Side-chain swaps in a minibinder against the mycothiol system anti-sigma-R factor

The target is the mycothiol system anti-sigma-R factor from Nocardioidaceae.

Target sequence: MSCEGPDCVKALENLYLFLDEEIDTASCAEIQTHIDECTACLSEYDLERVVKSLVSRSCSEVAPQPLREKVLFSIRTVQIEITEQRSSQ

Starting binder sequence: NELKRFWRLAARHLRNFLRELQRELRDTEEFIREVERHQRQALAQAEGALRAEANRTFEDAKRFLRHHRRNLQNLIRRTRRRIRKARRML

Predicted starting complex, target first:
Amino acid sequence: MSCEGPDCVKALENLYLFLDEEIDTASCAEIQTHIDECTACLSEYDLERVVKSLVSRSCSEVAPQPLREKVLFSIRTVQIEITEQRSSQ
Amino acid sequence: NELKRFWRLAARHLRNFLRELQRELRDTEEFIREVERHQRQALAQAEGALRAEANRTFEDAKRFLRHHRRNLQNLIRRTRRRIRKARRML
Repeated sequence: MSCEGPDCVKALENLYLFLDEEIDTASCAEIQTHIDECTACLSEYDLERVVKSLVSRSCSEVAPQPLREKVLFSIRTVQIEITEQRSSQ
Repeated sequence: NELKRFWRLAARHLRNFLRELQRELRDTEEFIREVERHQRQALAQAEGALRAEANRTFEDAKRFLRHHRRNLQNLIRRTRRRIRKARRML
């Protein structure tokens, strides 16, 4: 039996959703059946890459990286305005 | 056996992710303190309507950063729960 990438990834995704308690007990048993088929075909390297991808999907819940830059731009704009006010006096 | 491999890898990478979140939380908290320092300096120098505008800008920035901090705290709590669950499967 050959391991088809999309079916294995889908099974592993369903296991990951179990961590969030979005899958009931019956679904968990079905997922475990799929794991025997998937992990037999996946190398340790490929399994680790899939797991890393699933974990990093949680990163989409974090604000974008340029957040600091936007805040600093607003602050510098105000600092410039204050400097201009003081120079006028 | 293979199930244990999957859950062991999940727990390991979730712990790595947790460390990144904790670092980001510390950086955000330090940035809030930095904004507060800039706010005090700006309000000491500004007068009139510009002072009110500056204060509003700094308060908006802090409100935004505090919301980000709260999101990180929530995600850290969820990640710790995910790690505990993954370890129970081992």

All structures and outcomes are computed rather than measured, so each statement about binding is a prediction from a modelled interface score.

Round 1 changes binder lysine 85 to glutamate, and predicted affinity falls. From helix 2, the lysine hydrogen-bonds to the backbone of target Phe18 and lies against Leu19 and Glu21. The variant cannot be placed reliably, but an acid would plausibly lose that bond and repel target Glu21.

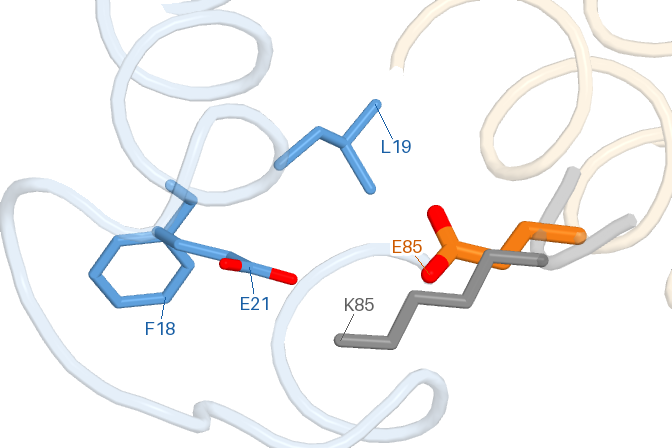
Lysine 85 to glutamate, with the old side chain in gray, the new one in orange and target Phe18, Leu19 and Glu21 in blue. The close-ups each come from a single predicted structure, whose polar contacts are dashed; a bond that most other predictions lack is treated as absent in the text.

In round 2, swapping histidine 13 to leucine is inferior by the score. This helix 1 histidine hydrogen-bonds to target Glu48 and touches Val51, Lys52 and Val55. Leucine cannot form such a bond, a possible cause, although its own contacts are uncertain.

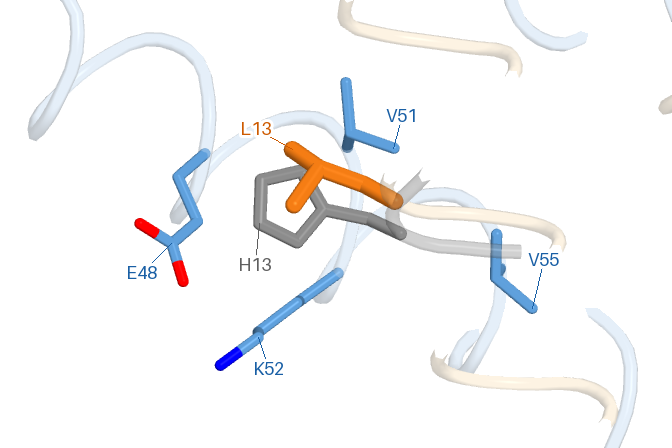
Histidine 13 to leucine, with target Glu48, Val51, Lys52 and Val55.

Round 3 takes leucine 9 to glutamine, and the modelled interface deteriorates. The leucine rests on target Leu47, Glu48 and Val51. No dependable pose emerges for glutamine, whose polar amide probably suits this largely nonpolar patch poorly.

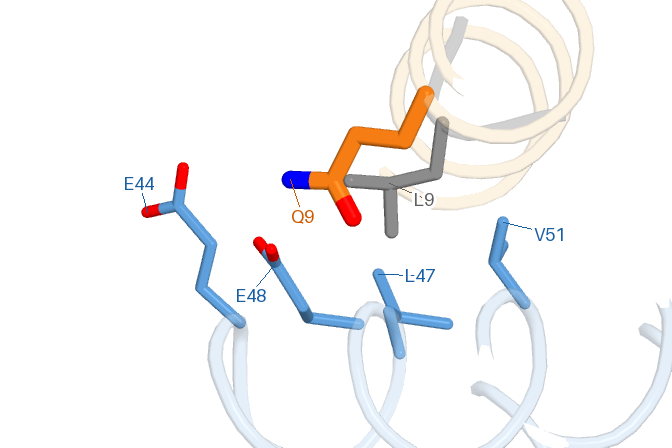
Leucine 9 to glutamine, with target Glu44, Leu47, Glu48 and Val51.

Round 4 combines arginine 5 to histidine, alanine 54 to isoleucine and arginine 82 to leucine. Predicted affinity falls. Binder Arg5 lies along target Glu44 and Leu47, while Ala54 only grazes target Val78 and Ile82. Binder Arg82 forms a salt bridge with target Asp20 and a hydrogen bond with Ser58, neither available to leucine. The new arrangement is uncertain, and no single swap can be blamed.

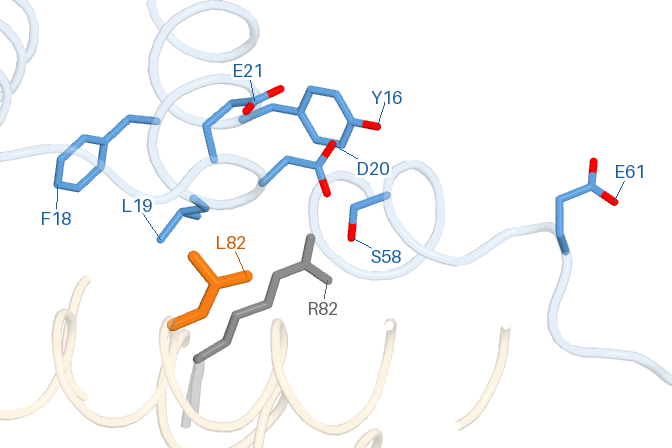
Arginine 82 to leucine, with target residues including Leu19, Asp20 and Ser58.

Round 5 brings glutamate 2 to lysine, leucine 9 to methionine and glutamine 45 to tryptophan, a set that is inferior by the score. The original residues touch, respectively, target Thr39, the patch around Leu47, and Arg86. Methionine keeps position 9 nonpolar, but without a trustworthy model the contacts do not explain the decline.

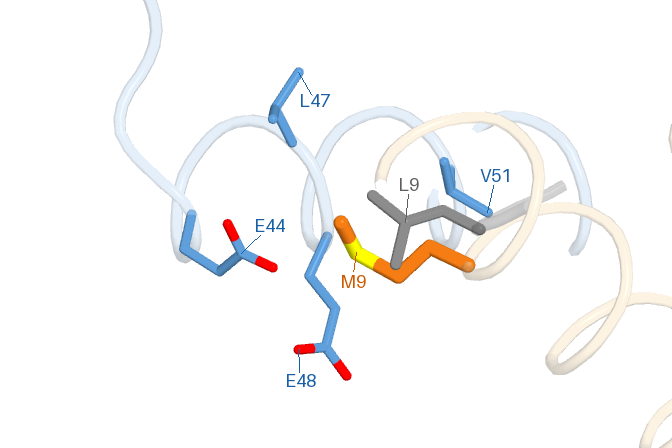
Leucine 9 to methionine, with target Glu44, Leu47, Glu48 and Val51.

With arginine 5 to phenylalanine in round 6, the modelled interface deteriorates. Arginine may suit this site because it offers a flexible carbon chain to target Leu47 and a positive charge near Glu44. Phenylalanine is rigid and neutral, and its placement is unresolved.

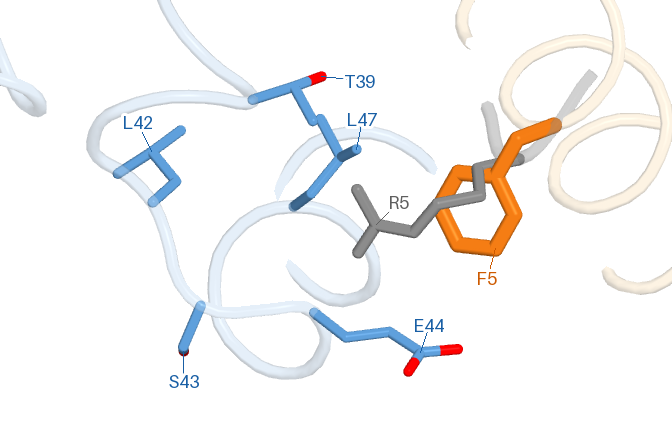
Arginine 5 to phenylalanine, with target residues including Glu44 and Leu47.

Round 7 changes phenylalanine 17 to valine, leucine 65 to alanine and lysine 85 to valine, and predicted affinity falls. Binder Phe17 covers target Val55 and Cys59, and Leu65 covers target Leu67 and Val71. Smaller residues could leave gaps, and valine lacks the hydrogen-bonding amine of Lys85, but no reliable structure supports either idea. The starting sequence remains the working design.

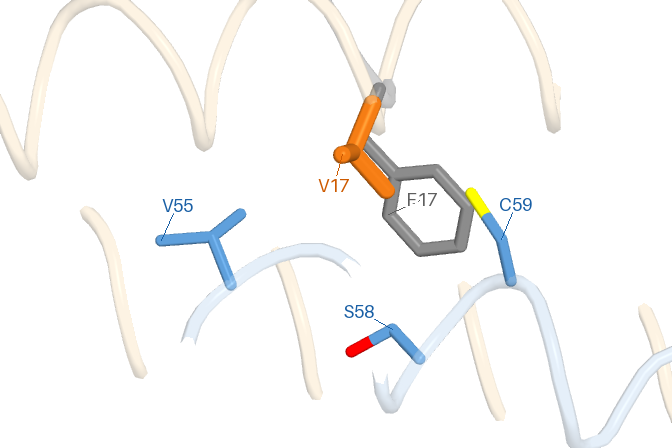
Phenylalanine 17 to valine, with target Val55, Ser58 and Cys59.

Round 8 changes histidine 38 to glutamine, and predicted affinity rises. The histidine, late in helix 1, touches target Ile75 and hydrogen-bonds to Gln79. Glutamine retains only the hydrogen bond. Its flexible amide may form that bond more comfortably, though the contacts alone do not explain the gain. Gln38 joins the working design.

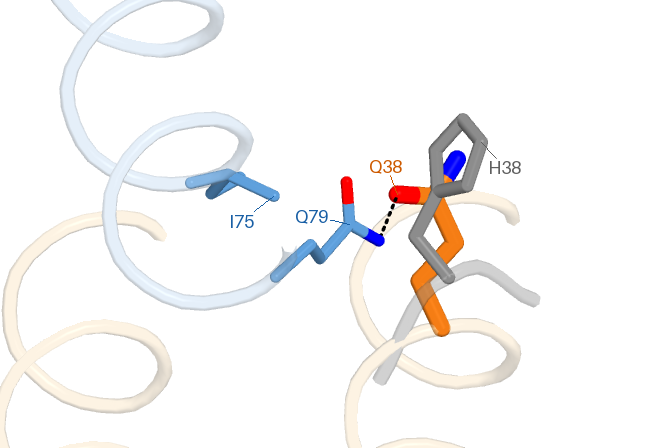
Histidine 38 to glutamine, with target Ile75 and Gln79.

Round 9 combines glutamate 2 to leucine, glutamate 53 to arginine and phenylalanine 64 to glutamate. The modelled interface improves. Binder Leu2 settles against target Ile35 and Leu47, whereas the glutamate made little contact. Arg53 turns a like-charge encounter with target Glu81 into a salt bridge. Glu64 gives up target Val71, keeps Leu67 and pairs with Lys70. Better packing and charge matching may both contribute, and all three swaps are carried forward without separate credit.

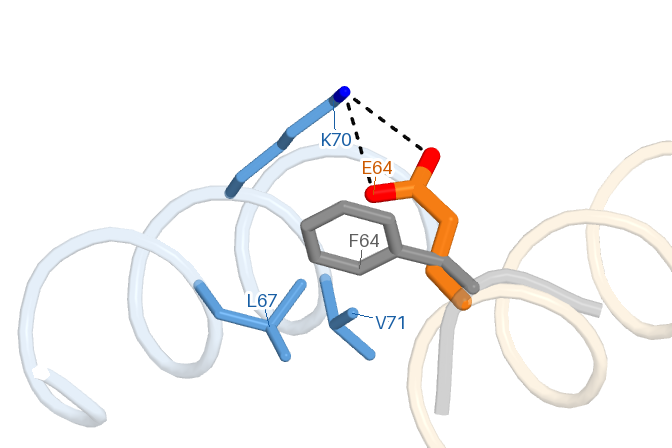
Phenylalanine 64 to glutamate, with target Leu67, Lys70 and Val71.

In round 10, phenylalanine 17 to tyrosine leaves predicted affinity about level. The new ring keeps target Cys59 but leaves Val55 and Ser58, and binder Arg82 loses its hydrogen bond to that serine. Either aromatic residue appears acceptable despite these losses, and Phe17 stays.

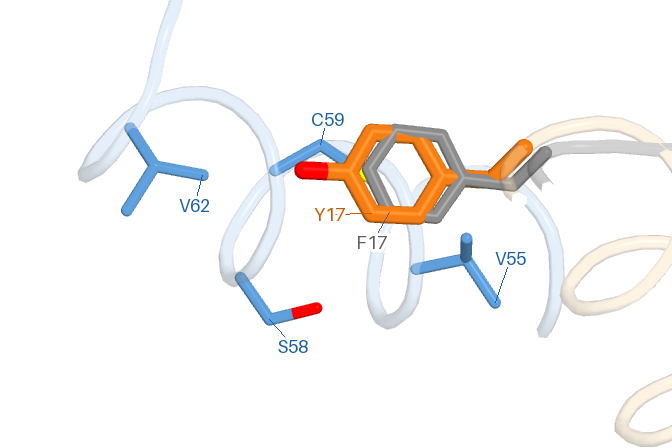
Phenylalanine 17 to tyrosine, with target Val55, Ser58, Cys59 and Val62.

Round 11, arginine 82 to valine, is inferior by the score. Valine still reaches target Leu19, but the salt bridge to Asp20 and the hydrogen bond to Ser58 disappear. Binder Leu2 and Phe6 also lose some packing. Nonpolar contact alone seems insufficient at this helix 2 position.

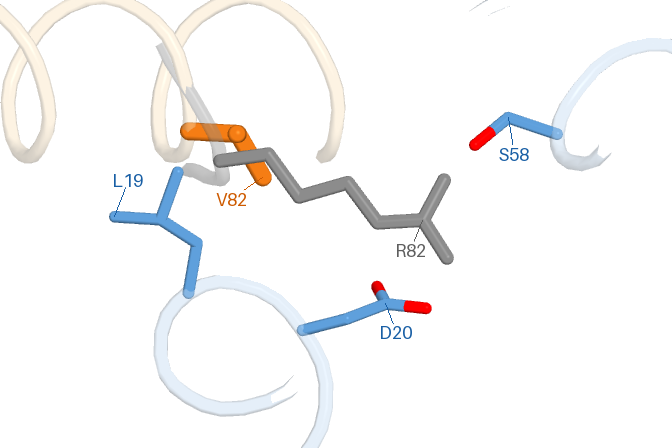
Arginine 82 to valine, with target Leu19, Asp20 and Ser58.

Round 12 takes glutamate 64 to glutamine, and the modelled interface holds steady. Glutamine stays against target Leu67 and replaces the salt bridge to Lys70 with a hydrogen bond, suggesting that a neutral polar partner is enough for this lysine. The working design keeps Glu64.

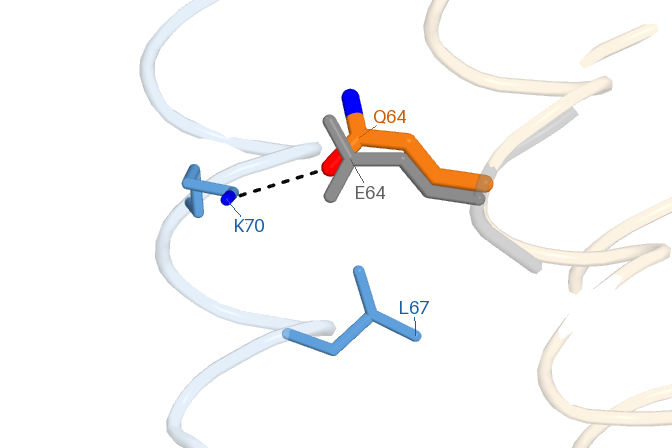
Glutamate 64 to glutamine, with target Leu67 and Lys70.

Swapping leucine 50 to tyrosine in round 13 is roughly equivalent by the score. Early in helix 2, the leucine touches target Glu81, Ile82 and Gln85, while tyrosine touches only Gln85. Binder Gln45 leaves target Arg86 but gains a backbone hydrogen bond with Gln85, which may compensate. The swap is not kept.

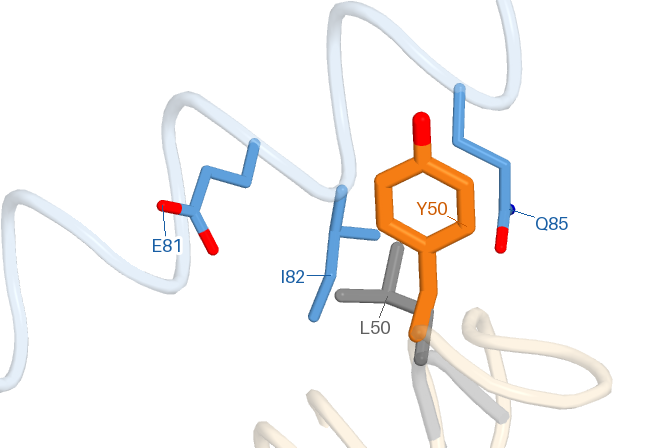
Leucine 50 to tyrosine, with target Glu81, Ile82 and Gln85.

Round 14 changes arginine 82 to tyrosine, and predicted affinity falls. Tyrosine lies against target Leu19 and hydrogen-bonds to Asp20, without the salt bridge or the bond to Ser58. Elsewhere, binder Leu2 trades target Ile35 and Leu47 for Thr39. Together with the valine result, this suggests that the site favors arginine's charge and reach.

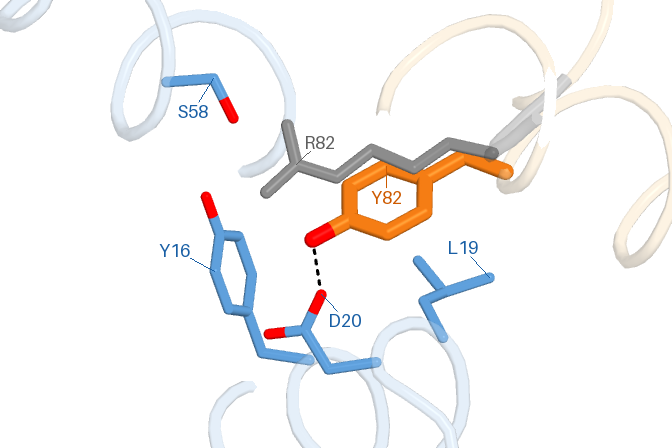
Arginine 82 to tyrosine, with target Tyr16, Leu19, Asp20 and Ser58.

Round 15 brings leucine 3 to threonine, alanine 46 to isoleucine and arginine 81 to lysine. The modelled interface deteriorates sharply. Binder position 3 exchanges packing against target Gln32 and Ile35 for a hydrogen bond to Asp36, and binder Leu2 also leaves Ile35. Loop position 46 still touches target Ile82, while Lys81 does not maintain the arginine's salt bridge with target Glu21. Lost nonpolar packing at the start of helix 1 is one plausible cause, but the swaps are not separated.

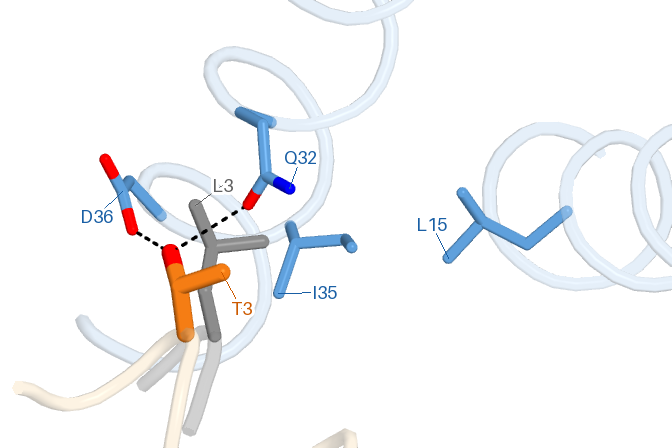
Leucine 3 to threonine, with target Leu15, Gln32, Ile35 and Asp36.

Round 16, leucine 21 to tyrosine, is superior by the score. From helix 1, the leucine only brushes target Val62. Tyrosine rests against Ser60 and Val62 in that target loop and hydrogen-bonds to the Ser60 backbone, so its length and hydroxyl probably bridge a gap. Binder Glu24 gains contact with target Val62 and Pro64, although binder Phe6 and His13 lose some packing. Tyr21 enters the working design.

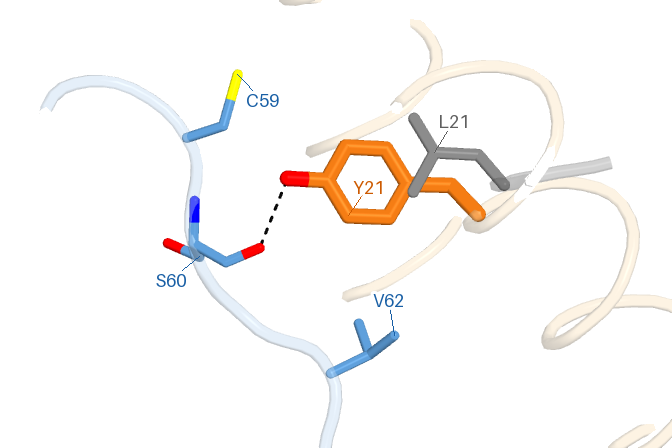
Leucine 21 to tyrosine, with target Cys59, Ser60 and Val62.

Round 17 combines threonine 57 to alanine, leucine 75 to tyrosine and arginine 81 to tyrosine, with little change in predicted affinity. Binder position 57 loses target Ser74 and scarcely reaches Val78, Tyr75 keeps the contact with target Ser60, and Tyr81 touches target Glu21 without a salt bridge. These positions seem tolerant, unless opposing effects cancel. None of the swaps is retained.

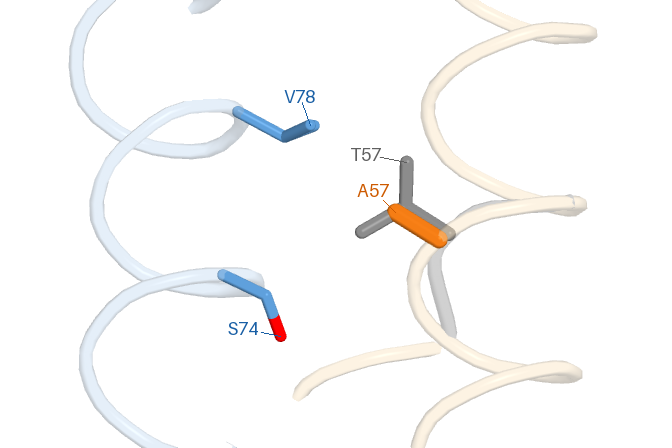
Threonine 57 to alanine, with target Ser74 and Val78.

Round 18 changes phenylalanine 58 to proline, and predicted affinity falls steeply. The phenylalanine sits against target Ile75, whereas proline makes no consistent contact. The pose shifts, separating binder His13 from target Glu48 and binder Glu24 from target Val62. Proline lacks a backbone amide hydrogen and probably distorts helix 2, which could explain these distant losses.

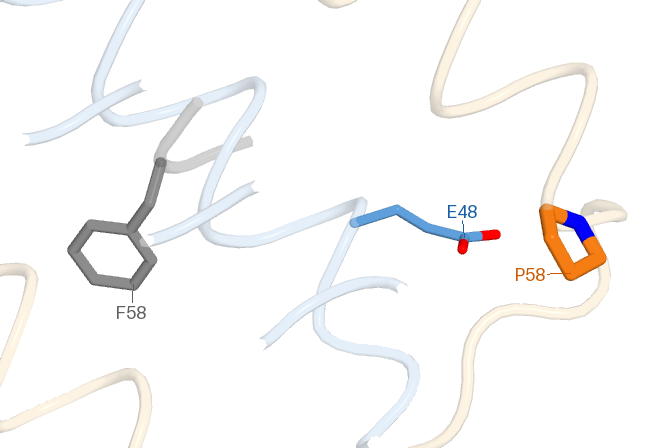
Phenylalanine 58 to proline, with the old binder laid onto the new pose and target Glu48 drawn.

The best design is the working design from round 16, far superior to the start by the score. It carries glutamate 2 to leucine, leucine 21 to tyrosine, histidine 38 to glutamine, glutamate 53 to arginine and phenylalanine 64 to glutamate.

Final binder sequence: NLLKRFWRLAARHLRNFLREYQRELRDTEEFIREVERQQRQALAQAEGALRARANRTFEDAKRELRHHRRNLQNLIRRTRRRIRKARRML

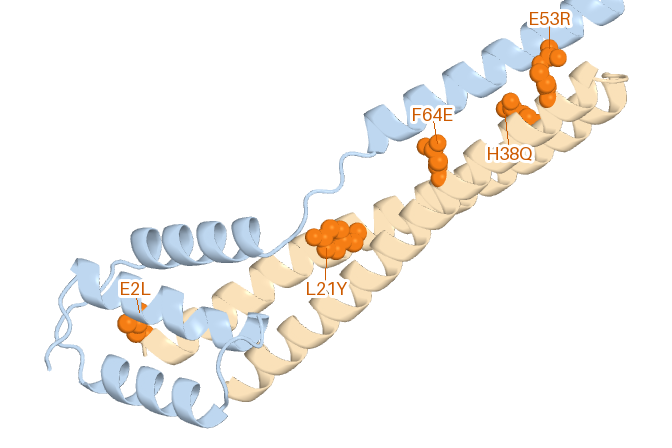
The final complex, with the target in pale blue, the binder in pale orange and side chains that differ from the start as orange spheres.

The predictions favor nonpolar packing along both binder helices: leucines at 2 and 3 against target Ile35, leucine at 9 against target Leu47 and Val51, an aromatic ring at 17 beside target Cys59, and phenylalanine at 58 against target Ile75. Binder Phe6, Trp7 and Phe31 also line the modelled interface but are untested, and positions 2, 3 and 53 are varied only in combination.

Among polar contacts, the predictions favor histidine at 13 for target Glu48, tyrosine at 21 for the target Ser60 backbone, glutamine at 38 for target Gln79, arginines at 53 and 82 for target Glu81 and Asp20, and lysine at 85 for the target Phe18 backbone. Either glutamate or glutamine at 64 suits target Lys70. They disfavor acids facing target acids, uncharged replacements for binder Arg5 or Arg82, polar residues on the nonpolar patches, and proline within helix 2.